The target is a DUF493 domain-containing protein from Flavobacteriales.

Target sequence: MEEFEGLKVQLEQTDFPQVYFFKFIVPNKNDNVARVSALYSSDTQVQMKPSSSGKFISMSAKQVMLSADEIISIYKKASAIEGIISL

Starting minibinder: EKSIREILLELRDLIQFILEELDDPDSPRGKVLKDILKEIEELIKEAENKSDKSVKEYLYDLFNEKASDEEAADIISAIIDIFNRLIKKENQ

In silico complex, binder last:
């Protein structure tokens, strides 16, 4: 059924709005970087760290989220990105 | 052209990077990843003595075994997806 139901239950036990920390690893291609950056509002700062080989990049962001559903929506959109790893 | 050895090196580098980026490498996810990393490092040493098919089969068996841990299942699934894409490029 819905893969994120356990996370949703956990998130619904926390207070909103909250600052949520997202961290994704993707293959280091411009398309992937652009797609992950587009998950966030334009005001969100994204930190980037390439792997030692340069083949992967870690992308971190903190964003104010208004609900569990908003957080889940970001994870669902991220899951469409080929090669993404959600941390 | 991408050999099984190159695929193993890319998997090693990816898993090392994941462990570096995790908040807690001693978490259940971190412990599973450390186990996988050890197995991959052994395979890198022994890859010339094994067929590409046997190495791929061993890796799938390893990933499926470790994915039974619910705490690690999601990250192992993501690693499998990357592995499958690396194998697809090998066929070119």
């Amino acid at each position: 059924m819905e893969e994120f139901e356990g996370l949703k239950v956990q998130l619904e036990q926390t207070d909103f709005p909250q600052v949520y920390f997202f961290k994704f690893i993707v293959p280091n291609k411009n398309d992937n970087v652009a797609r992950v950056s587009a998950l966030y509002s334009s005001d969100t700062q994204v930190q980037m760290k390439p792997s030692s080989s340069g083949k992967f990049i870690s992308m971190s962001a903190k964003q104010v989220m208004l609900s569990a559903d908003e957080i889940i929506s970001i994870y669902k959109k991220a899951s469409a990105i080929e090669g993404i790893i959600s941390l | 052209e991408k050999s099984i050895r190159e695929i193993l090196l890319e998997l090693r580098d990816l898993i090392q990077f994941i462990l570096e980026e995790l908040d807690d490498p001693d978490s259940p996810r971190g412990k599973v990843l450390k186990d996988i990393l050890k197995e991959i490092e052994e395979l890198i040493k022994e890859a010339e003595n094994k067929s590409d098919k046997s190495v791929k089969e061993y890796l799938y068996d390893l990933f499926n075994e470790k994915a039974s841990d619910e705490e690690a299942a999601d990250i192992i699934s993501a690693i499998i997806d990357i592995f499958n894409r690396l194998i697809k490029k090998e066929n070119q």

Every structure and outcome described here is predicted by computation, and none is measured.

## Trial 1: Positions 14, 17, 21 and 29

With Leu14→Arg/Phe17→Tyr/Glu21→Lys/Arg29→Tyr, the binder ranks far lower than the starting design, which remains the running best. The variant cannot be placed reliably, so only the old contacts offer clues. On the binder's first helix, Leu14 rests against target Phe56 and Ile85, Phe17 covers a patch including target Ile25 and Phe56, and Glu21 forms salt bridges with target Lys23 and Lys49. Positive charges probably suit neither that hydrophobic surface nor those lysines, though no swap is tested alone.

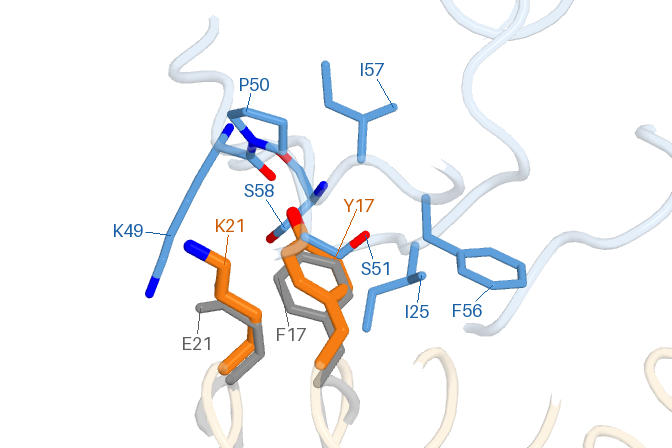
Phe17→Tyr/Glu21→Lys laid onto the earlier pose near target Ile25, Lys49 and Phe56, with old side chains gray, new ones orange and target residues blue. Each close-up shows one of several predicted models, with close polar atoms joined by dashes; a bond that most other predictions lack is treated as absent in the text.

## Trial 2: Two glutamates on helix 1

Glu10→Asn/Glu21→Asp ranks lower than the running best. Binder position 10 trades its salt bridge with target Lys55 for a hydrogen bond. Asp21 still hydrogen-bonds to target Lys23 and Ser58, but loses the salt bridges and the packing against target Ile25. Aspartate carries glutamate's charge on a side chain one carbon shorter, so reach may matter here.

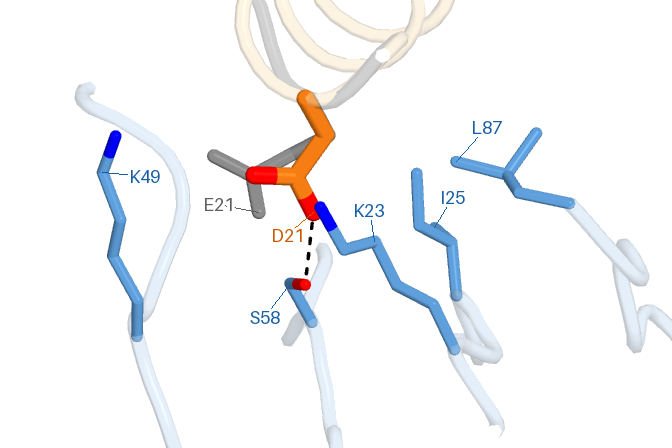
Glu21→Asp beside target Lys23, Ile25, Lys49 and Ser58.

## Trial 3: Positions 17, 20, 82 and 85

The combination Phe17→Tyr/Glu20→Gly/Ile82→Val/Arg85→Gln ranks far lower. Tyr17 adds hydrogen bonds to target Lys49 and Ser58, but binder Leu14 and Ile18 lose their packing against target Ile85 and Ile25, respectively. Gly20 gives up a salt bridge to target Lys49. On helix 4, Val82 shifts to target Phe56, and Gln85 replaces a salt bridge to target Glu82 with a hydrogen bond. The new polar contacts apparently do not repay the losses.

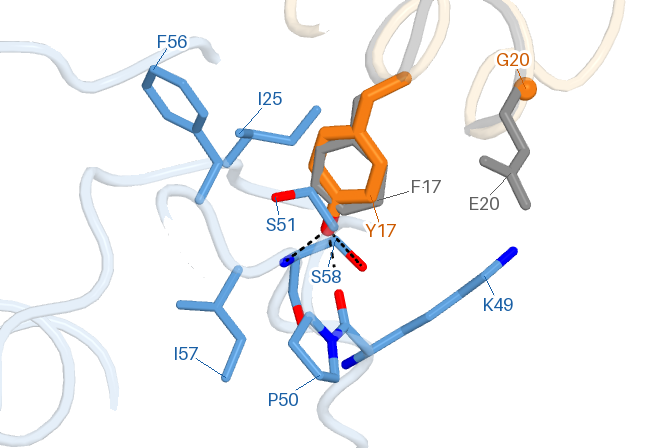
Phe17→Tyr/Glu20→Gly with target Ile25, Lys49, Phe56 and Ser58.

## Trial 4: A loop and helix 4

Asp69→Ile/Arg85→Phe ranks about level with the running best and is not kept. Binder loop position 69 has no lasting contact with the target in either form. Phe85 lets go of target Glu82 altogether, which suggests that arginine's salt bridge there is dispensable.

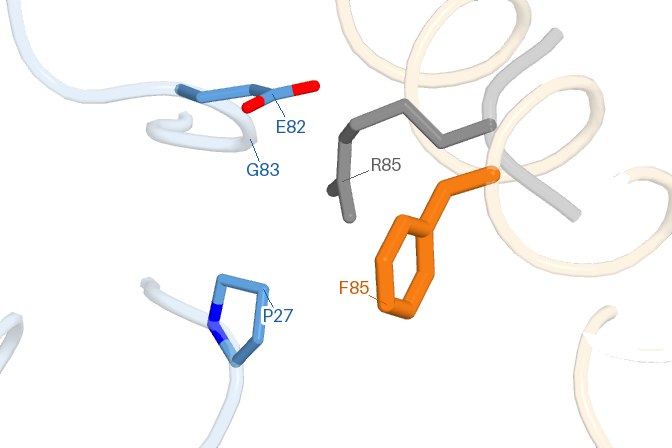
Arg85→Phe near target Pro27, Glu82 and Gly83.

## Trial 5: Positions 10 and 29

After Glu10→Asp/Arg29→Tyr, the design ranks lower. Asp10 preserves the salt bridge to target Lys55, while position 29, on the binder's second helix, only grazes the end of the target chain before and after. These contacts do not explain the drop.

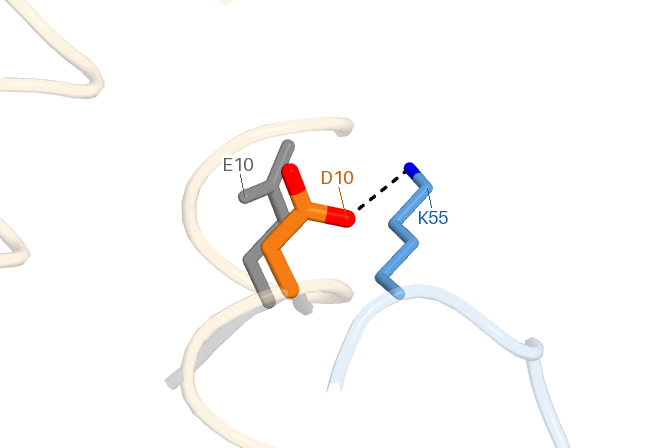
Glu10→Asp beside target Lys55.

## Trial 6: Positions 13 and 21

Asp13→Thr/Glu21→Asp ranks far lower. Binder position 13 stays at the fringe of the target loop around Ser53. Asp21 again loses the salt bridges to target Lys23 and Lys49, strengthening the case for glutamate's length. Why the fall is larger than in trial 2 is unclear from the contacts.

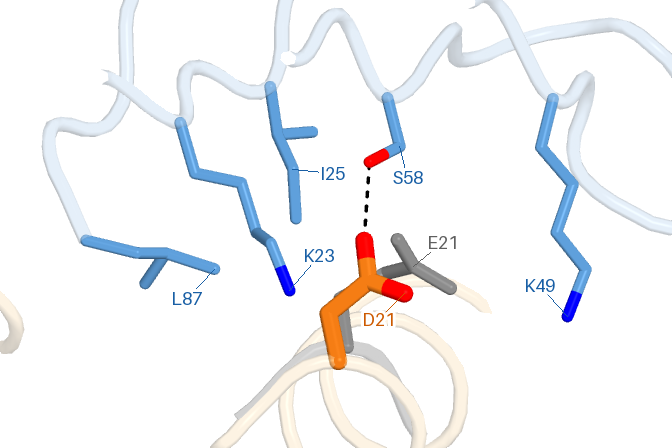
Glu21→Asp among target Lys23, Lys49 and Ser58.

## Trial 7: Two amides

The pair Asp13→Gln/Leu22→Asn ranks lower. Gln13 now packs against target Ser53 and hydrogen-bonds to it, while Asn22, in the loop after the binder's first helix, brushes target Leu87 as leucine did. No lost contact accounts for the result, and an added hydrogen bond clearly does not guarantee a gain.

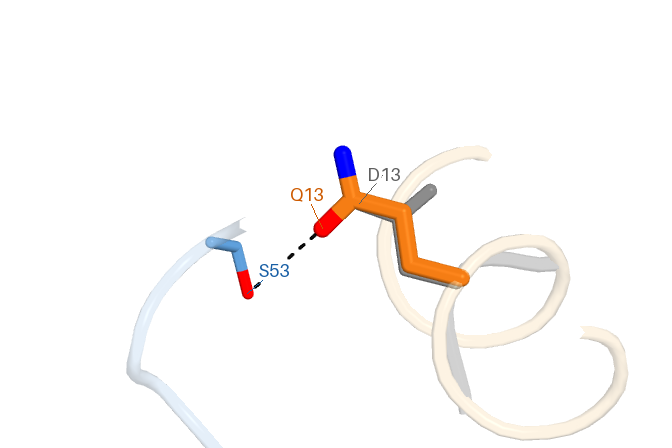
Asp13→Gln next to target Ser53.

## Trial 8: Positions 17, 22, 78 and 82

With Phe17→Tyr/Leu22→Ile/Ala78→Pro/Ile82→Met, the binder ranks far lower. Ile22 gains packing against target Leu87, but Met82 loses the close fit to target Gly83 and Ile85. As in trial 3, Tyr17 makes new hydrogen bonds while binder Ile18 leaves target Ile25, hinting that the hydroxyl shifts the helix. Pro78 still meets target Ile85, but proline lacks a backbone hydrogen-bond donor and may distort helix 4.

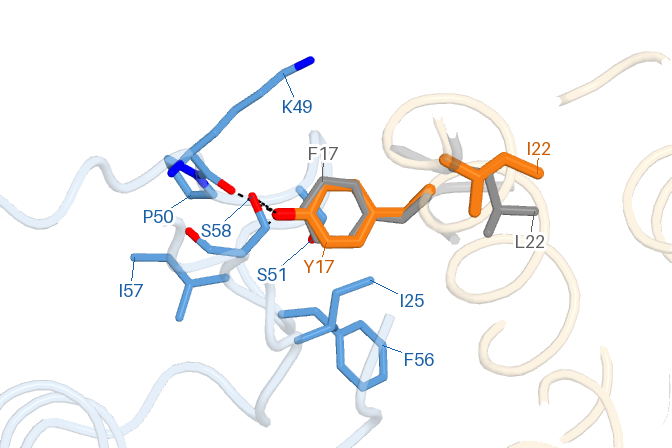
Phe17→Tyr/Leu22→Ile with target Ile25, Lys49, Phe56 and Ser58.

## Trial 9: Positions 10 and 17

Glu10→Asp/Phe17→Pro ranks far lower, and no trustworthy binding arrangement emerges. Binder Phe17 normally spreads its ring across target Ile25, Pro50, Ser51, Phe56, Ile57 and Ser58. Proline removes that ring and tends to kink a helix, making it a likelier cause than the conservative swap at position 10.

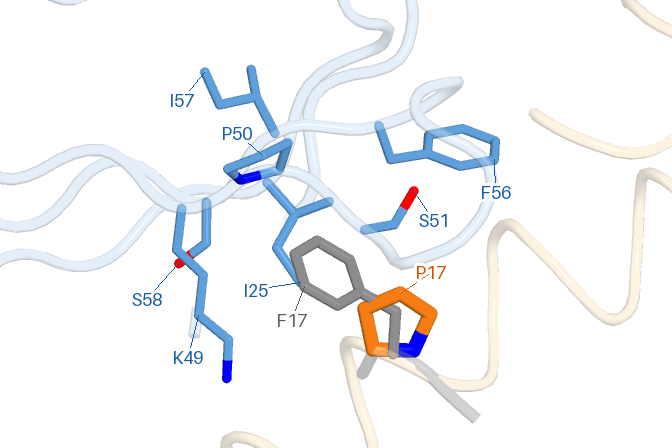
Phe17→Pro laid onto the earlier pose, facing target Ile25, Pro50 and Phe56.

## Trial 10: Positions 10 and 22

The ranking hardly moves with Glu10→Asp/Leu22→Val, so the running best stands. Asp10 holds the salt bridge to target Lys55, and Val22 settles against target Leu87. Either aspartate is harmless here and the drop in trial 5 comes from binder Tyr29, or valine offsets its cost.

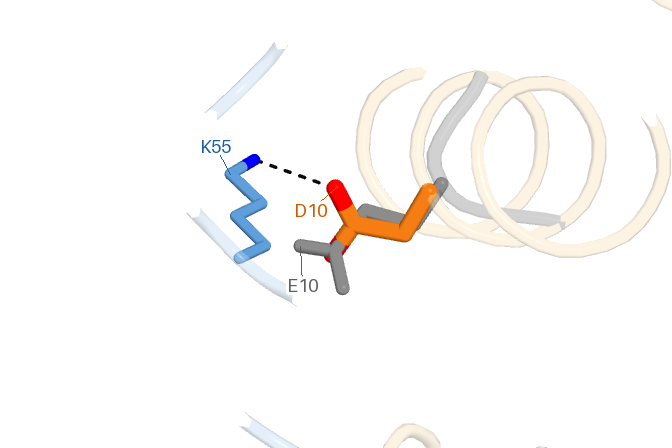
Glu10→Asp with target Lys55.

## Trial 11: Positions 14, 17, 21 and 85

Leu14→Ala/Phe17→Tyr/Glu21→Lys/Arg85→Ile ranks far lower. Its placement is too uncertain to read new contacts. Alanine removes most of a side chain that lay against target Phe56 and Ile85, and Lys21 reverses the charge facing the target's lysines. Trial 1 shares Tyr17 and Lys21 and also lacks a reliable pose, which casts suspicion on that pair without separating them.

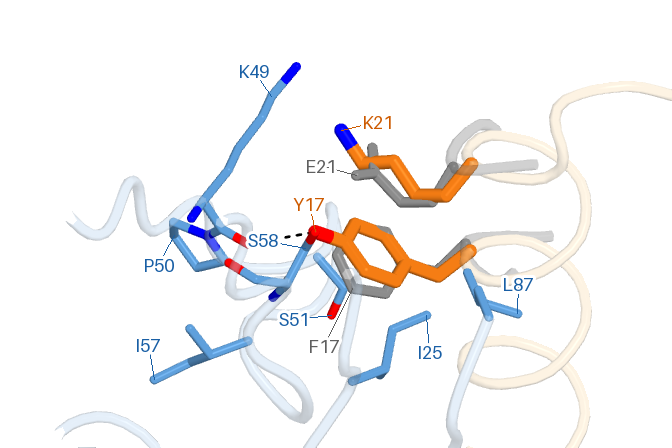
Phe17→Tyr/Glu21→Lys near target Ile25, Lys49 and Ser58.

## Trial 12: Two methionines

Glu10→Met/Glu20→Met ranks roughly even with the running best and is not carried forward. Met10 still lies along target Lys55, but without a salt bridge, and Met20 loses touch with target Lys49. These ion pairs seem to add little, perhaps because water competes well for charges at the edge of an interface.

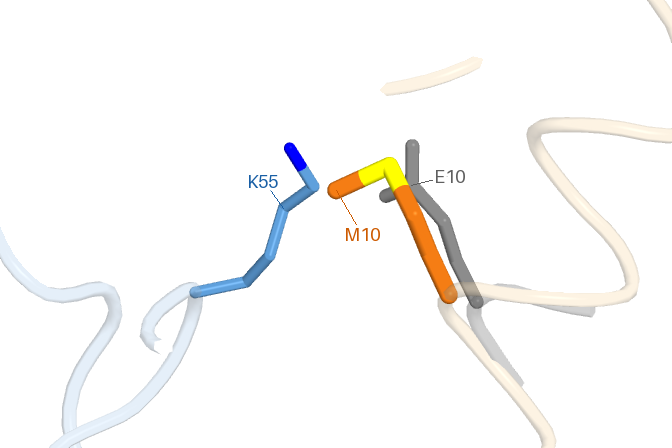
Glu10→Met alongside target Lys55.

## Trial 13: Positions 14, 21, 22 and 78

The design carrying Leu14→Met/Glu21→Lys/Leu22→Ala/Ala78→Gln ranks far lower. Met14 keeps leucine's partners, but Lys21 loses the salt bridges and puts a positive charge close to target Lys49, a plausible source of repulsion. Gln78 hydrogen-bonds to the backbone of target Ser86, while nearby binder Ile75 comes off target Ile85. A new salt bridge from binder Asp23 to target Lys23 does not rescue the design.

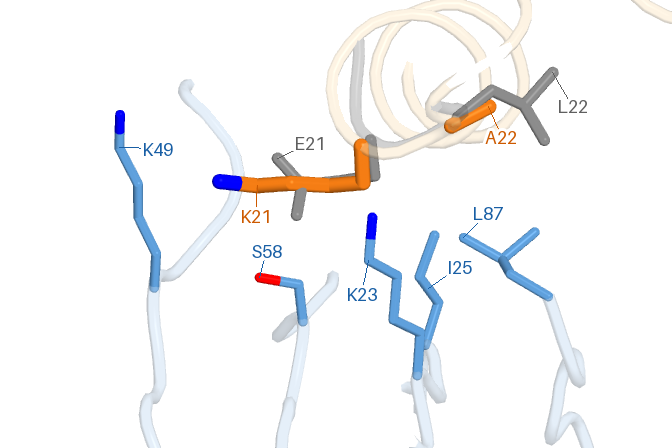
Glu21→Lys/Leu22→Ala with target Lys23, Lys49 and Leu87.

## Trial 14: Aromatics and a methionine

Glu10→Trp/Leu14→Tyr/Ile75→Met/Arg85→Tyr ranks lower. Trp10 leans on target Lys55 and Phe56, Tyr14 adds a hydrogen bond to the backbone of target Gly83, and Met75 stays on target Ile85. Tyr85 moves from target Glu82 to target Lys29, and binder Ile82 loses target Ile85. The larger rings may crowd the hydrophobic patch even as they add contacts.

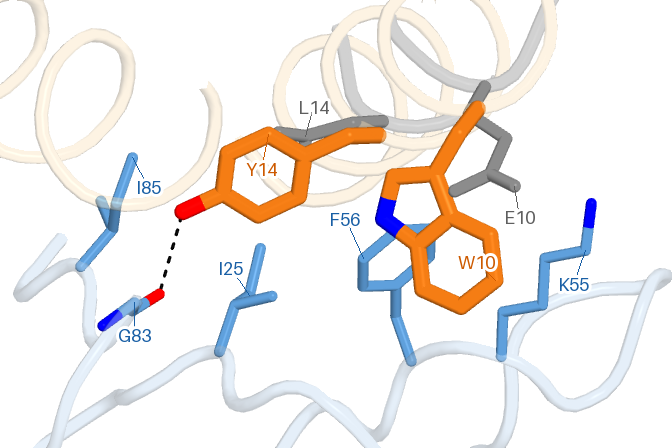
Glu10→Trp/Leu14→Tyr by target Lys55, Phe56, Gly83 and Ile85.

## Trial 15: Positions 14, 17, 22 and 82

With Leu14→His/Phe17→Leu/Leu22→Glu/Ile82→Thr, the design ranks lower. His14 brings a polar ring to target Phe56 and Ile85, Leu17 no longer reaches target Pro50, Glu22 leaves target Leu87, and Thr82 trades target Gly83 and Ile85 for Phe56. Binder Asp13 gains hydrogen bonds to the backbone of target Ser52 and Ser53, but poorer hydrophobic cover probably outweighs them.

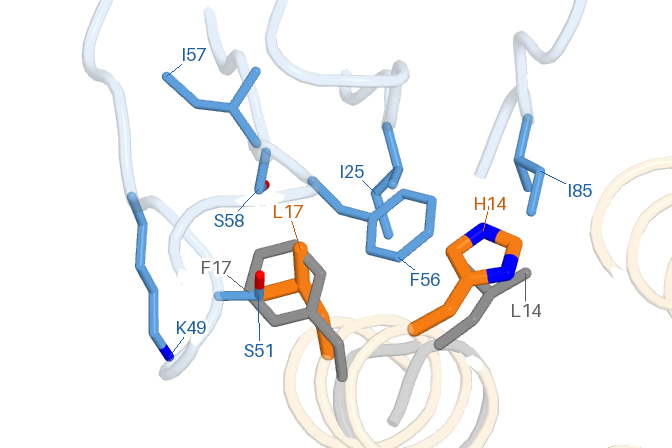
Leu14→His/Phe17→Leu facing target Ile25, Phe56 and Ile85.

## Trial 16: Positions 10 and 85

Glu10→Ala/Arg85→Leu ranks higher and becomes the running best. Ala10 and Leu85 still touch target Lys55 and Glu82, respectively, without the salt bridges that looked dispensable in trials 12 and 4. Binder Asp13 gains hydrogen bonds to the backbone of target Ser52 and Ser53, this time with the hydrophobic residues intact. That closer fit may help, as may the helix-forming tendency of alanine and leucine, but neither swap can be credited alone.

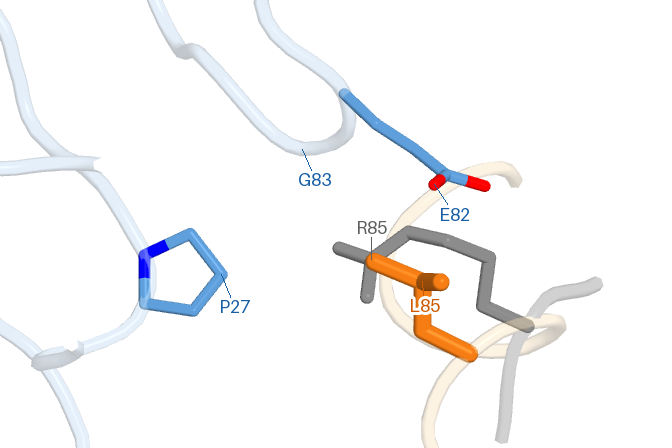
Arg85→Leu near target Pro27, Glu82 and Gly83.

## Trial 17: Positions 20, 21, 22 and 82

Built on the new running best, Glu20→Arg/Glu21→Arg/Leu22→Trp/Ile82→Gln ranks far lower. The arginines erase the salt bridges to target Lys23 and Lys49, and Arg21 sits near the like charge of the latter. Trp22 gains packing against target Leu87, but binder positions 18, 75 and 82 all lose target Ile85. Both charge matching and hydrophobic fit appear to suffer.

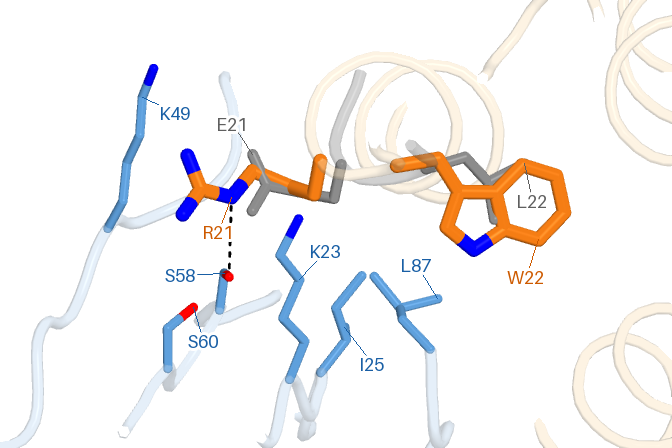
Glu21→Arg/Leu22→Trp with target Lys23, Lys49, Ser58 and Leu87.

## Trial 18: A tyrosine and three lysines

Asp13→Tyr/Leu14→Lys/Glu20→Lys/Arg29→Lys ranks far lower, leaving no dependable model of the complex. Tyrosine replaces the small acid that hydrogen-bonds to the target loop from Ser51 to Ser53. Lys14 would bring charge to target Phe56 and Ile85, and Lys20 would face target Lys49. Any of these could contribute.

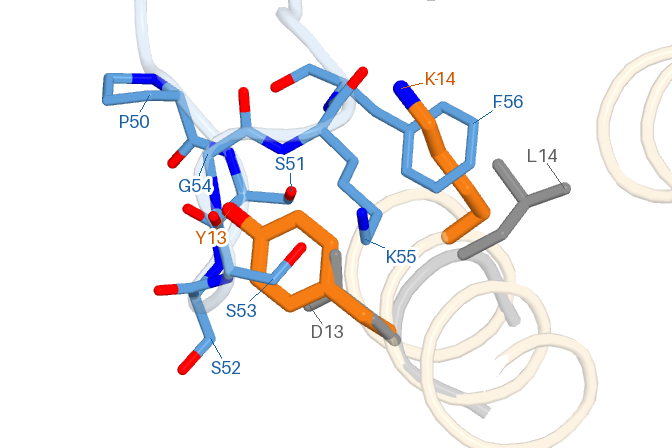
Asp13→Tyr/Leu14→Lys laid onto the earlier pose, near target Ser51, Ser52, Ser53 and Phe56.

## Trial 19: Positions 25, 35, 82 and 90

Pro25→Ala/Asp35→Ala/Ile82→Val/Glu90→Met ranks higher, and all four swaps are kept. Val82 meets target Phe56, Gly83 and Ile85, just as isoleucine does in the preceding running best. Binder positions 25 in a loop, 35 on helix 2 and 90 on helix 4 have no persistent target contact before or after. The contacts leave the gain unexplained, and it may arise within the binder's own fold.

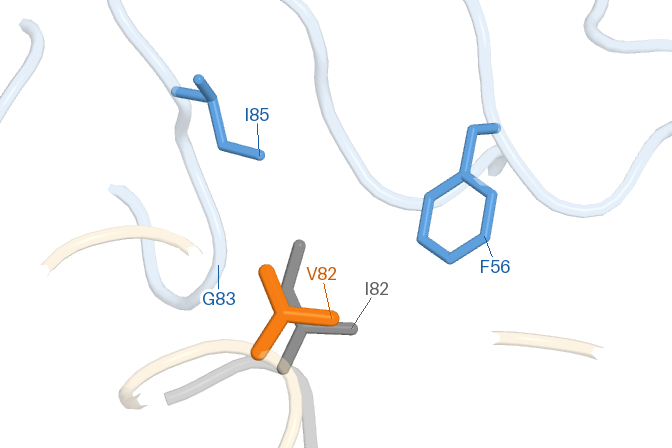
Ile82→Val against target Phe56, Gly83 and Ile85.

## The resulting design

The overall best comes from trial 19 and carries Glu10→Ala/Pro25→Ala/Asp35→Ala/Ile82→Val/Arg85→Leu/Glu90→Met. It ranks far higher than the start, and its interface is predicted with confidence.

Final sequence: EKSIREILLALRDLIQFILEELDDADSPRGKVLKAILKEIEELIKEAENKSDKSVKEYLYDLFNEKASDEEAADIISAIIDVFNLLIKKMNQ

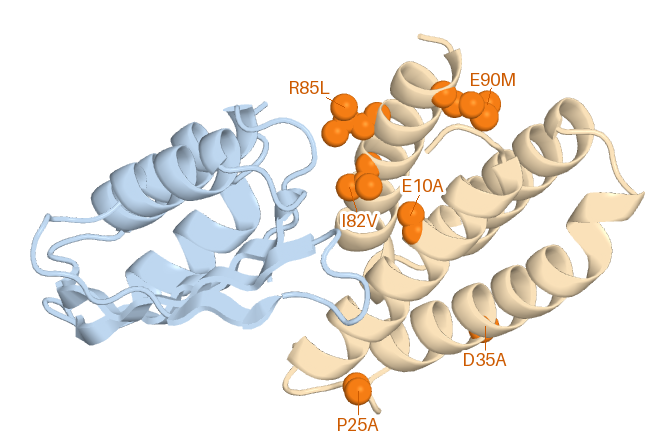
The final complex, with the target pale blue, the binder pale orange and side chains that differ from the start as orange spheres.

## What this target wants

The predictions favor a hydrophobic center with well-placed acids beside it. Binder Phe17 covers the target strands around Ile25 and Phe56, while binder Leu14, Ile18, Ile75, Ala78 and a valine or isoleucine at 82 gather around target Ile85. Binder position 21 does best as glutamate, which has the charge and length to reach target Lys23 and Lys49, and aspartate at 13 suits the target's serine-rich loop.

Salt bridges from binder positions 10, 20 and 85 appear optional, and the favored design has alanine at 10 and leucine at 85. The predictions argue against positive charge at binder positions 14 and 21, a shorter acid at 21, tyrosine at 17, polar side chains at 82 and proline within the contacting helices. Each of those swaps is tested only alongside others, so these are inferences, firmest where the pattern repeats.